# Tuning a nanobody against a Cytophagales DUF7684 protein

The target was a DUF7684 domain-containing protein from Cytophagales. Its binding site lay along a beta strand and the neighbouring helices and loops, with a mix of aromatic, aliphatic and acidic side chains.

Target sequence: MEGIINNRLVKLVEYSTENNWSDQLPNKDWLCILVANDMPRRYIDEVISKIIAKDVGYVCAIGNQAELAHDLVDEEISFRYAEIEKTYLPNHTIVTTWHNDYEDGIWFALLAADSEEFKIKEVVIFAMIDGHETKRVKACLEKKKMKSQI

Starting nanobody (VHH): QVQLQESGGGLVQPGGSLRLSCAASGFTVSTYSMGWFRQAPGKEREFVAASNSKRGTTNYADSVKGRFTISTDNAKNTVYLQMNSLNSGDTAVYYCAASVAHSSNLELESLYNYWGQGTQVTVSS

Co-folded model of the target and the binder:
């Protein structure tokens, strides 16, 4: 699923243990909407590690694990900043937010979020949720896309 | 429609105190992140204080830490900035701001979606 909203390329990427989804991620000037429900922490940790490796600039967490996911991103950034061992951390600030509501979080990420260090050119909605919840996310995106064209 | 209206600015002597108020409408302050910024003449707007109401945490610029306190009154839907031990470096227009996002990065001006018109604070030299 792919489209343009607010002059940003928007696409949905789904977590899978069976493929290399990280190849679908941008490597600069991007924001990740991290959507997480009821996921074991180790899978969230994997996603965080890989999006940081791809120079994510902004992470907006939504879903019933939004606050946890946000905190895990902040903890990983802090760990890498203080780390003695060599682990990649981008030179720019990674801005992190969390939102209790899908609609509010998606609106913020697509239309309100802005960076002082780079122009957000791409938004990836990264889905760590079941197929039922993925349909709800897609419906929200279509609603926003229709409003932006009208 | 979200609106923010600051009040409580004025002229104060060095060492004095002042409390700014920010009345919010169109949203509930307990559900947003709230911040105060200030802009002195000829300077860029700078972060002063922020409150994450969901966590009850606050953050302050180093230059005001220990002297300023951000707080909220949910019944009045109002955010305050208590300013103590004021000095001439505190002279500025003070802006209340709100963000729909919760974040550990609330010092970043770009997070804030809604802004008041500002209130002038002048500390006489």
């Amino acid at each position: 699923m792919e489209g343009i909203i607010n002059n940003r390329l928007v696409k949905l990427v789904e977590y899978s243990t069976e493929n290399n989804w990280s190849d679908q991620l941008p490597n600069k000037d991007w924001l990740c909407i991290l959507v997480a429900n009821d996921m074991p922490r180790r899978y969230i940790d994997e996603v965080i590690s890989k999006i940081i490796a791809k120079d994510v600039g902004y992470v907006c967490a939504i879903g019933n694990q939004a606050e946890l996911a946000h905190d895990l991103v902040d903890e990983e950034i802090s760990f890498r900043y203080a780390e003695i061992e060599k682990t990649y951390l981008p030179n720019h600030t990674i801005v992190t937010t969390w939102h209790n509501d899908y609609e509010d979080g998606i609106w913020f990420a697509l239309l309100a979020a802005d960076s002082e260090e780079f122009k957000i050119k791409e938004v990836v909605i990264f889905a760590m949720i079941d197929g039922h919840e993925t349909k709800r996310v897609k419906a929200c995106l279509e609603k926003k896309k229709m409003k932006s064209q009208i | 429609q979200v609106q923010l209206q600051e009040s409580g600015g004025g002229l104060v002597q060095p060492g004095g105190s002042l409390r700014l108020s920010c009345a919010a409408s169109g949203f509930t302050v307990s559900t947003y992140s709230m911040g105060w910024f200030r802009q002195a003449p000829g300077k860029e707007r700078e972060f002063v204080a922020a409150s994450n109401s969901k966590r009850g945490t606050t953050n302050y610029a180093d230059s005001v830490k220990g002297r300023f306190t951000i707080s909220t009154d949910n019944a009045k839907n109002t955010v305050y900035l208590q300013m103590n031990s004021l000095n001439s470096g505190d002279t500025a227009v003070y802006y209340c701001a709100a963000s729909v996002a919760h974040s550990s990065n609330l010092e970043l001006e770009s997070l804030y979606n809604y802004w008041g018109q500002g209130t002038q604070v002048t500390v006489s030299s």

All structures and binding outcomes here were computed, and none came from an assay. A script chose the replacements and applied each set to the running best. Numbering is sequential along each chain and follows no antibody scheme. Target residues are labelled as such, and all others belong to the binder.

## CDR3 and the central strand

The predicted outcome of the first design, p.Leu111Ser with p.Tyr114Asn in CDR3, was a large loss of binding. Leu111 had rested against target Val95, while Tyr114 had only grazed target Trp107. The variant could not be placed reliably on the target, so there were no new contacts to read. Trading a hydrophobic leucine for a small polar serine was a plausible cause, though neither replacement was tested alone. The starting sequence remained the running best.

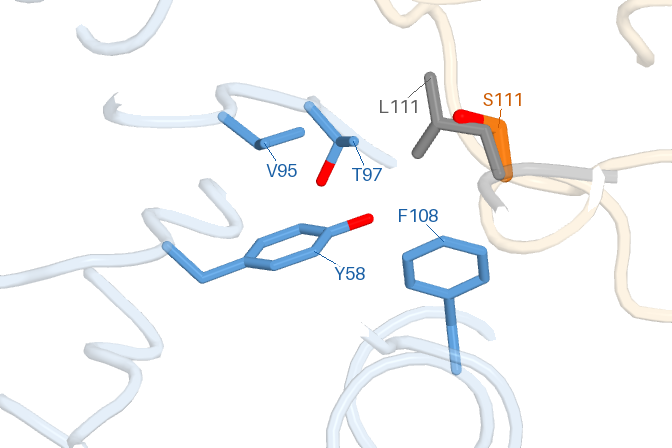
The p.Leu111Ser site near target Val95, Thr97 and Phe108, with the old side chain gray, the new one orange and target residues blue. In every panel, a dashed line is a polar contact in that particular model; a bond that most other predictions lack is treated as absent in the text.

With p.Ala101Gly and p.Leu108Ile, binding would probably have been compromised, according to the prediction, and neither was kept. Ala101 had tucked against target Thr97 and Phe108, whereas glycine, lacking the methyl, merely brushed target Trp98 and His99. Ile108 sat more loosely on target Val95 than leucine had. Asn113 gained contact with target Phe108, but Asn105 lost its packing on target Val95 and its hydrogen bond to the backbone of target Thr96.

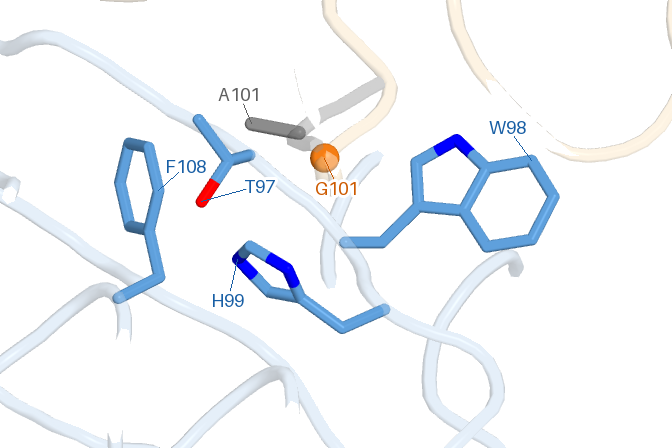
The p.Ala101Gly site with target Thr97, Trp98, His99 and Phe108.

Together, p.Leu108His and p.Tyr114Arg left the nanobody a much weaker predicted binder and were discarded. His108 gave up leucine's contact with target Val95 for a faint one with target Thr93, and Arg114 skimmed target Trp107 just as tyrosine had. A polar ring may have suited the valine surface poorly, but these modest changes did not explain the size of the drop.

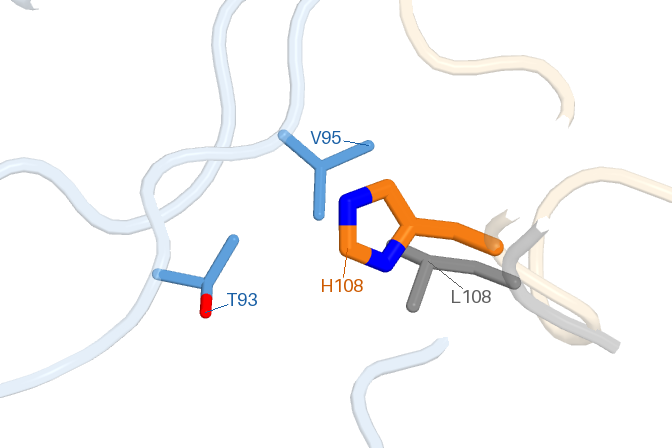
The p.Leu108His site beside target Thr93 and Val95.

The way I read the prediction, p.Lys54Leu in CDR2 with p.Ser103Ala in CDR3 was a non-event for binding, and the running best stood. Lys54 had lain against target Trp98, while leucine only just reached target Trp98 and Asn100. Ala103 still packed against target Thr97 but had no hydroxyl to bond to the backbone of target Thr96. Asn105 also lost its hold on target Val95 and Thr96. Those hydrogen bonds were apparently dispensable in this setting.

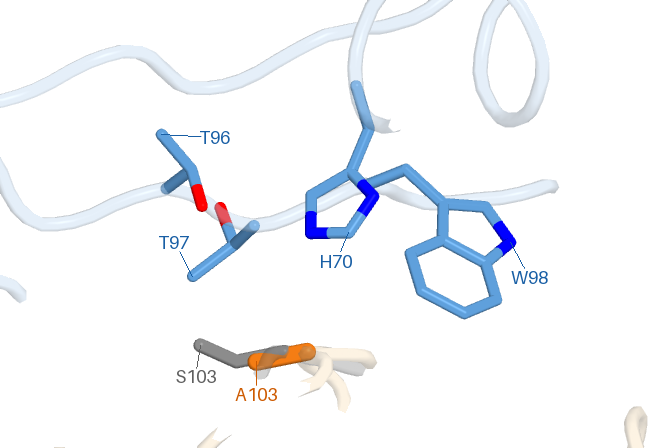
The p.Ser103Ala site among target His70, Thr96, Thr97 and Trp98.

The computed outcome of p.Leu108Thr with p.Leu111Phe was a loss of binding, so both leucines stayed. They had shared target Val95, but Thr108 made no lasting contact and Phe111 settled on target Thr97. Asn113 picked up target Ala112, while Ser103 and Asn105 lost contacts along the strand. I suspect the larger ring nudged the loop out of position, although the shorter threonine could also have been responsible.

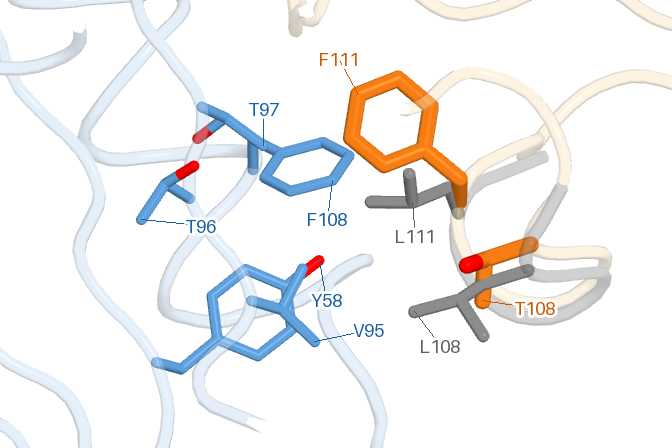
The p.Leu111Phe and p.Leu108Thr sites with target Tyr58, Val95, Thr97 and Phe108.

## The strand and its flanking helices

Had p.Ser103Gln, p.Ser104Asn, p.Leu111Met and p.Asn113Met been adopted, predicted binding would have been badly compromised. Gln103 lost serine's hydrogen bond and packing on the strand, retaining only glancing contact with target His70 and Thr96. Asn104 preserved the hydrogen bond to target Asp74. Met111 left target Val95 for target Phe108, Met113 pressed against target Trp107 and Ala112, and Asn105 came off the strand. Extra hydrophobic contact with the helix seemingly could not make up for a poorer fit along the strand.

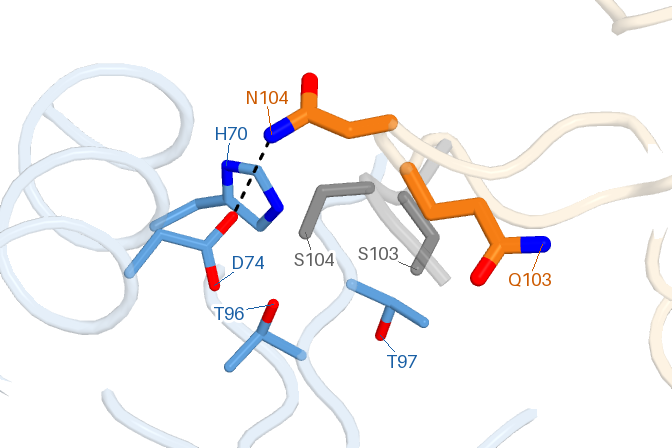
The p.Ser104Asn and p.Ser103Gln sites with target His70, Asp74, Thr96 and Thr97.

The pair p.Val100Ile and p.Leu111Phe left a weaker binder in the model and was dropped. Ile100 kept valine's contacts with target Trp107 and Phe108 and also reached target Asp104. Phe111 again went to target Thr97 in place of target Val95, which Asn105 lost as well. Two losing designs now shared Phe111, which made it the likelier suspect without clearing Ile100.

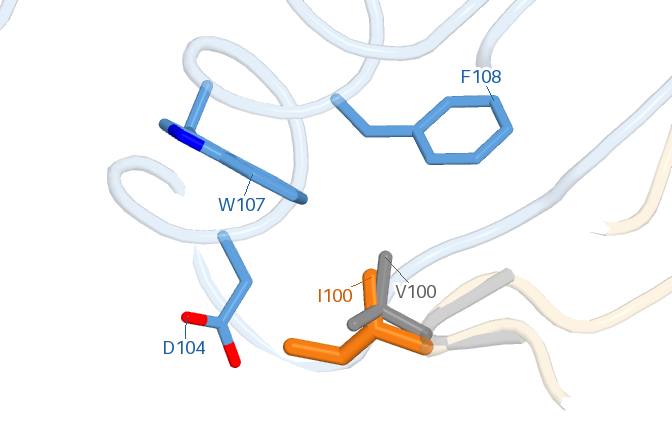
The p.Val100Ile site facing target Asp104, Trp107 and Phe108.

As I saw it, p.Asn105Tyr with p.Asn113His was a predicted gain for binding, and this design became the running best. Asn105 had touched target Val95 and hydrogen-bonded to target Thr96. Tyrosine spread over target Thr93 and Val95 and bonded to the backbone of target Ile94. His113 turned asparagine's marginal contacts with target Trp107, Phe108 and Ala112 into proper packing. Both rings plausibly covered surface that the short amides could not, and either could have driven the gain.

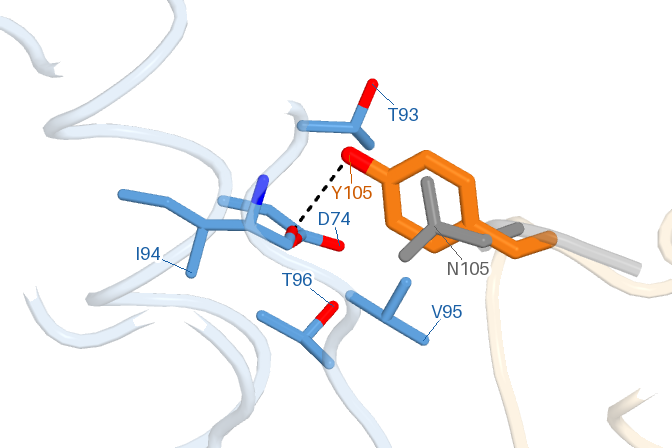
The p.Asn105Tyr site along target Thr93, Ile94, Val95 and Thr96.

The modelled outcome of p.His102Val with p.Ser103Tyr was a large loss of binding against the new running best, which was retained. His102 had packed against target Trp98 and paired with it backbone to backbone, while Ser103 had fitted against target Thr96 and Thr97. No dependable binding arrangement emerged for the variant. A bulky tyrosine so close to the strand may have obstructed that pairing, and losing the histidine ring may have hurt too.

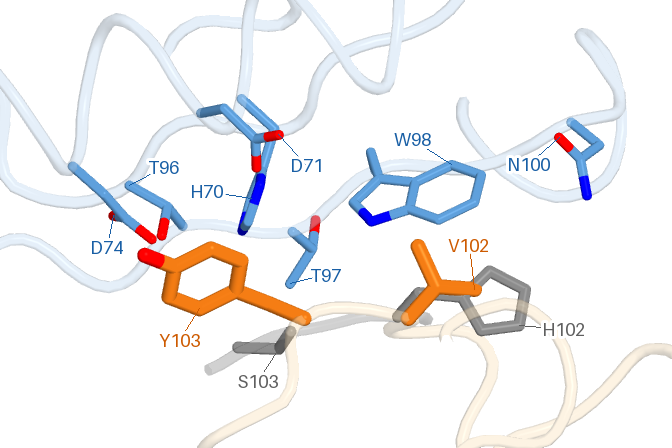
The p.Ser103Tyr and p.His102Val replacements, overlaid on the earlier design's pose, near target His70, Thr96, Thr97 and Trp98.

If p.Thr31Ser in CDR1 had been kept along with p.Val100Pro, p.Tyr105Arg and p.Ser110Gly, computed binding would have suffered. Position 31 had no steady partner before or after. Pro100 held target Phe108 but lost target Asp104 and Trp107, and Arg105 exchanged tyrosine's strand contacts for a fleeting approach to target Asp74. Ser103 and His113 also lost packing. Gly110 and Ser104 gained backbone hydrogen bonds to target Tyr58 and His70, respectively, and Leu108 met target Thr93, but Glu109 ended up near the likewise negative target Glu116.

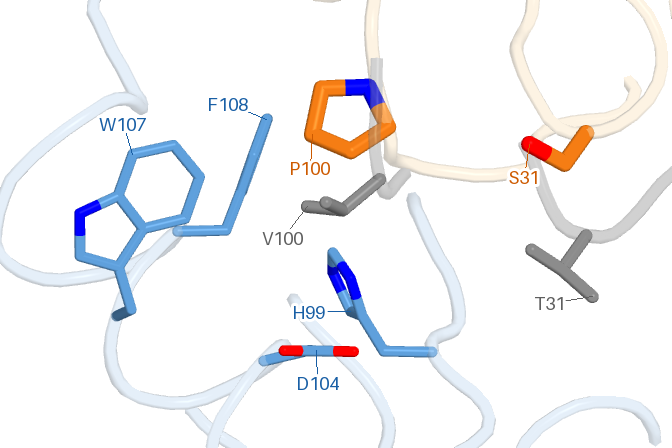
The p.Val100Pro and p.Thr31Ser sites with target His99, Asp104, Trp107 and Phe108.

Combining p.Ser103Pro with p.Leu108Ile left a far weaker predicted binder, which was set aside. Ser103 had bonded to the backbone of target Thr96, and Leu108 was by then only lightly touching target Val95. The variant's placement was too uncertain to assign contacts. Proline restricts the backbone, so it may have distorted the loop right beside the pairing at His102.

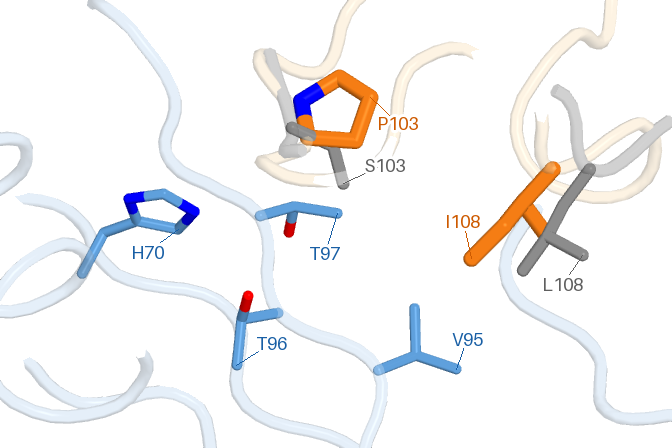
The p.Ser103Pro and p.Leu108Ile sites with target His70, Val95, Thr96 and Thr97.

To my eye, the set p.Ser99Arg, p.Ser103Phe, p.Tyr105Phe and p.Ser110Pro was a heavy predicted loss for binding, and none was carried forward. Ser99 had grazed target Phe108, Ser110 had skirted target Ala112, Asp114 and Glu116, and Ser103 and Tyr105 had gripped the strand. With no trustworthy model of the complex, blame was hard to assign, though bulk at position 103 was again a candidate.

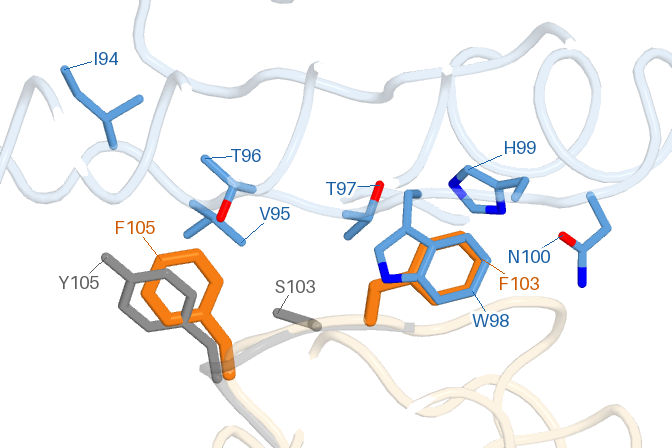
The p.Tyr105Phe and p.Ser103Phe replacements, overlaid on the earlier design's pose, along target Ile94 through Asn100.

## The polar rim

The predicted outcome of p.Ser104Ala with p.Tyr114His was no real change in binding, so the running best stayed. Ala104 lost the hydrogen bond to target Asp74 and only brushed that residue and target His70. His114 lost tyrosine's faint contact with target Trp107. Neither interaction seemed worth much, as often happens with hydrogen bonds that water can replace.

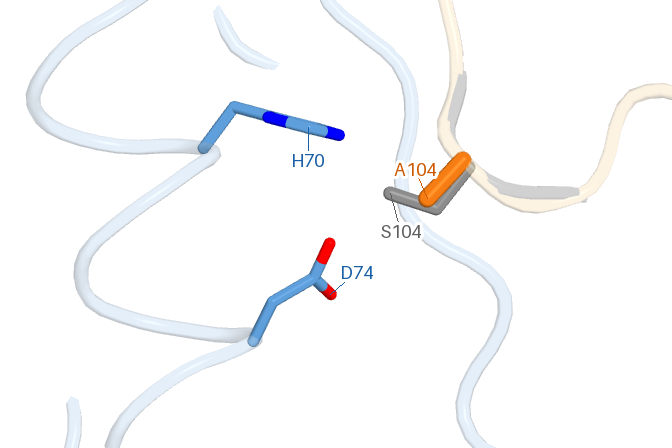
The p.Ser104Ala site next to target His70 and Asp74.

With p.Asn52Asp in CDR2 and p.Ser110Leu in CDR3, binding was expected to improve, and both entered the running best. Position 52 made no stable target contact in either form. Where serine had hardly engaged, Leu110 lay along target Asp114, Ser115 and Glu116. Even an acidic loop offers backbone and methylene surface to pack against, so leucine was the likelier contributor, although an indirect effect of Asp52 remained possible.

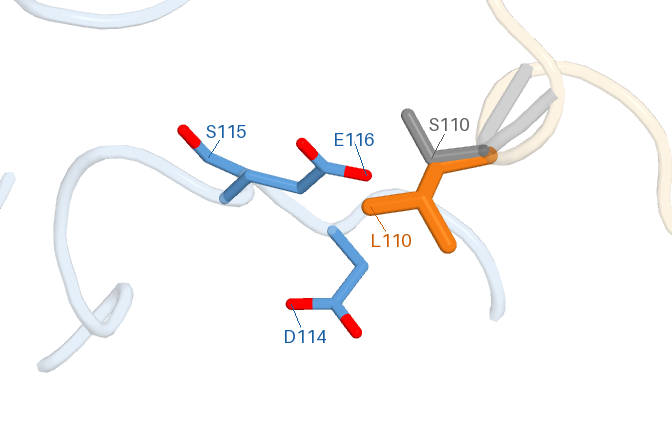
The p.Ser110Leu site beside target Asp114, Ser115 and Glu116.

The replacements p.Thr31Ser, p.Lys54Tyr, p.Glu109Arg and p.Tyr114Thr left the nanobody a stronger predicted binder, and all four were carried forward. Tyr54 kept lysine's contact with target Trp98 and extended to target Asn100. Glu109 had lacked a steady partner, whereas Arg109 formed a salt bridge with target Glu116. Positions 31 and 114 had no consistent target contact before or after. Charge complementarity and broader aromatic packing were both reasonable explanations, and this design did not separate them.

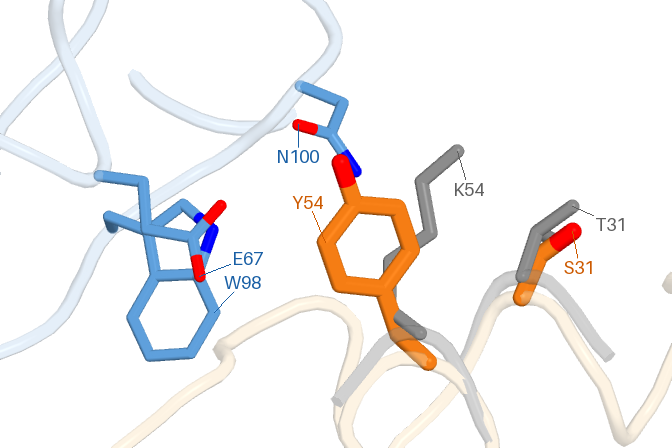
The p.Lys54Tyr and p.Thr31Ser sites with target Glu67, Trp98 and Asn100.

In my reading, p.Tyr105Lys with p.Leu110Val was a computed loss for binding, and neither was kept. Lys105 found no lasting partner where tyrosine had engaged target Thr93, Ile94 and Val95, and Ser103 slipped off target Thr97. Val110 met the same loop residues as leucine had, which pointed to the missing tyrosine as the more probable cause.

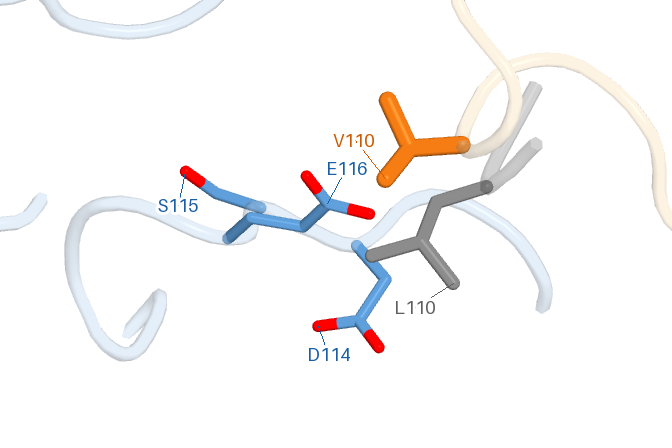
The p.Leu110Val site with target Asp114, Ser115 and Glu116.

## The interface as a whole

The best design overall carried p.Thr31Ser, p.Asn52Asp, p.Lys54Tyr, p.Asn105Tyr, p.Glu109Arg, p.Ser110Leu, p.Asn113His and p.Tyr114Thr. It was predicted to bind far better than the start, with a confidently modelled interface.

Final sequence: QVQLQESGGGLVQPGGSLRLSCAASGFTVSSYSMGWFRQAPGKEREFVAASDSYRGTTNYADSVKGRFTISTDNAKNTVYLQMNSLNSGDTAVYYCAASVAHSSYLELRLLYHTWGQGTQVTVSS

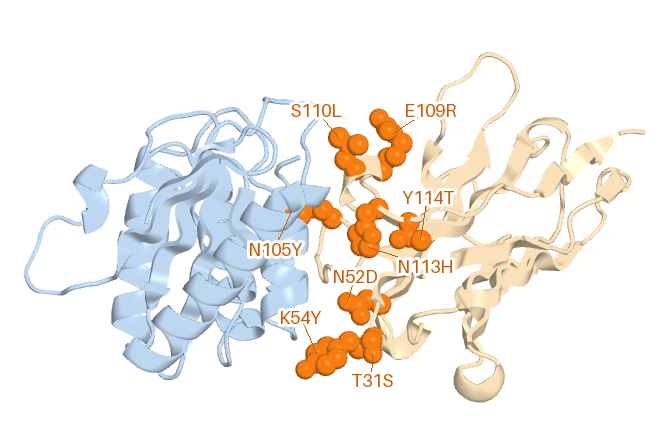
The whole final complex, with the target pale blue, the binder pale orange and side chains that differ from the start as orange spheres.

The predictions favored a CDR3 lying close along the target strand, with Ala101 against target Thr97 and Phe108, His102 paired with target Trp98, and a small residue at 103. Alanine was tolerated in place of Ser103, while every design with glutamine, an aromatic or proline there fell sharply. Around target Val95, the favored side chains were Tyr105, Leu108 and Leu111. Designs that replaced either leucine or put a positive charge at 105 all lost ground, though always alongside other replacements.

Around that core, the predictions favored Val100 and a histidine ring at 113 against target Trp107 and Phe108, and Tyr54 on target Trp98. The acidic rim was matched by the unchanged Arg55 at target Glu67 and Asp71, and by Arg109 at target Glu116, with Leu110 covering the same loop. The hydroxyl of Ser104 and the ring of Tyr114 looked expendable. Overall, the predictions favored adding packing and complementary charge at the edges, while avoiding bulk or proline at 103 and any loss of hydrophobic cover over target Val95.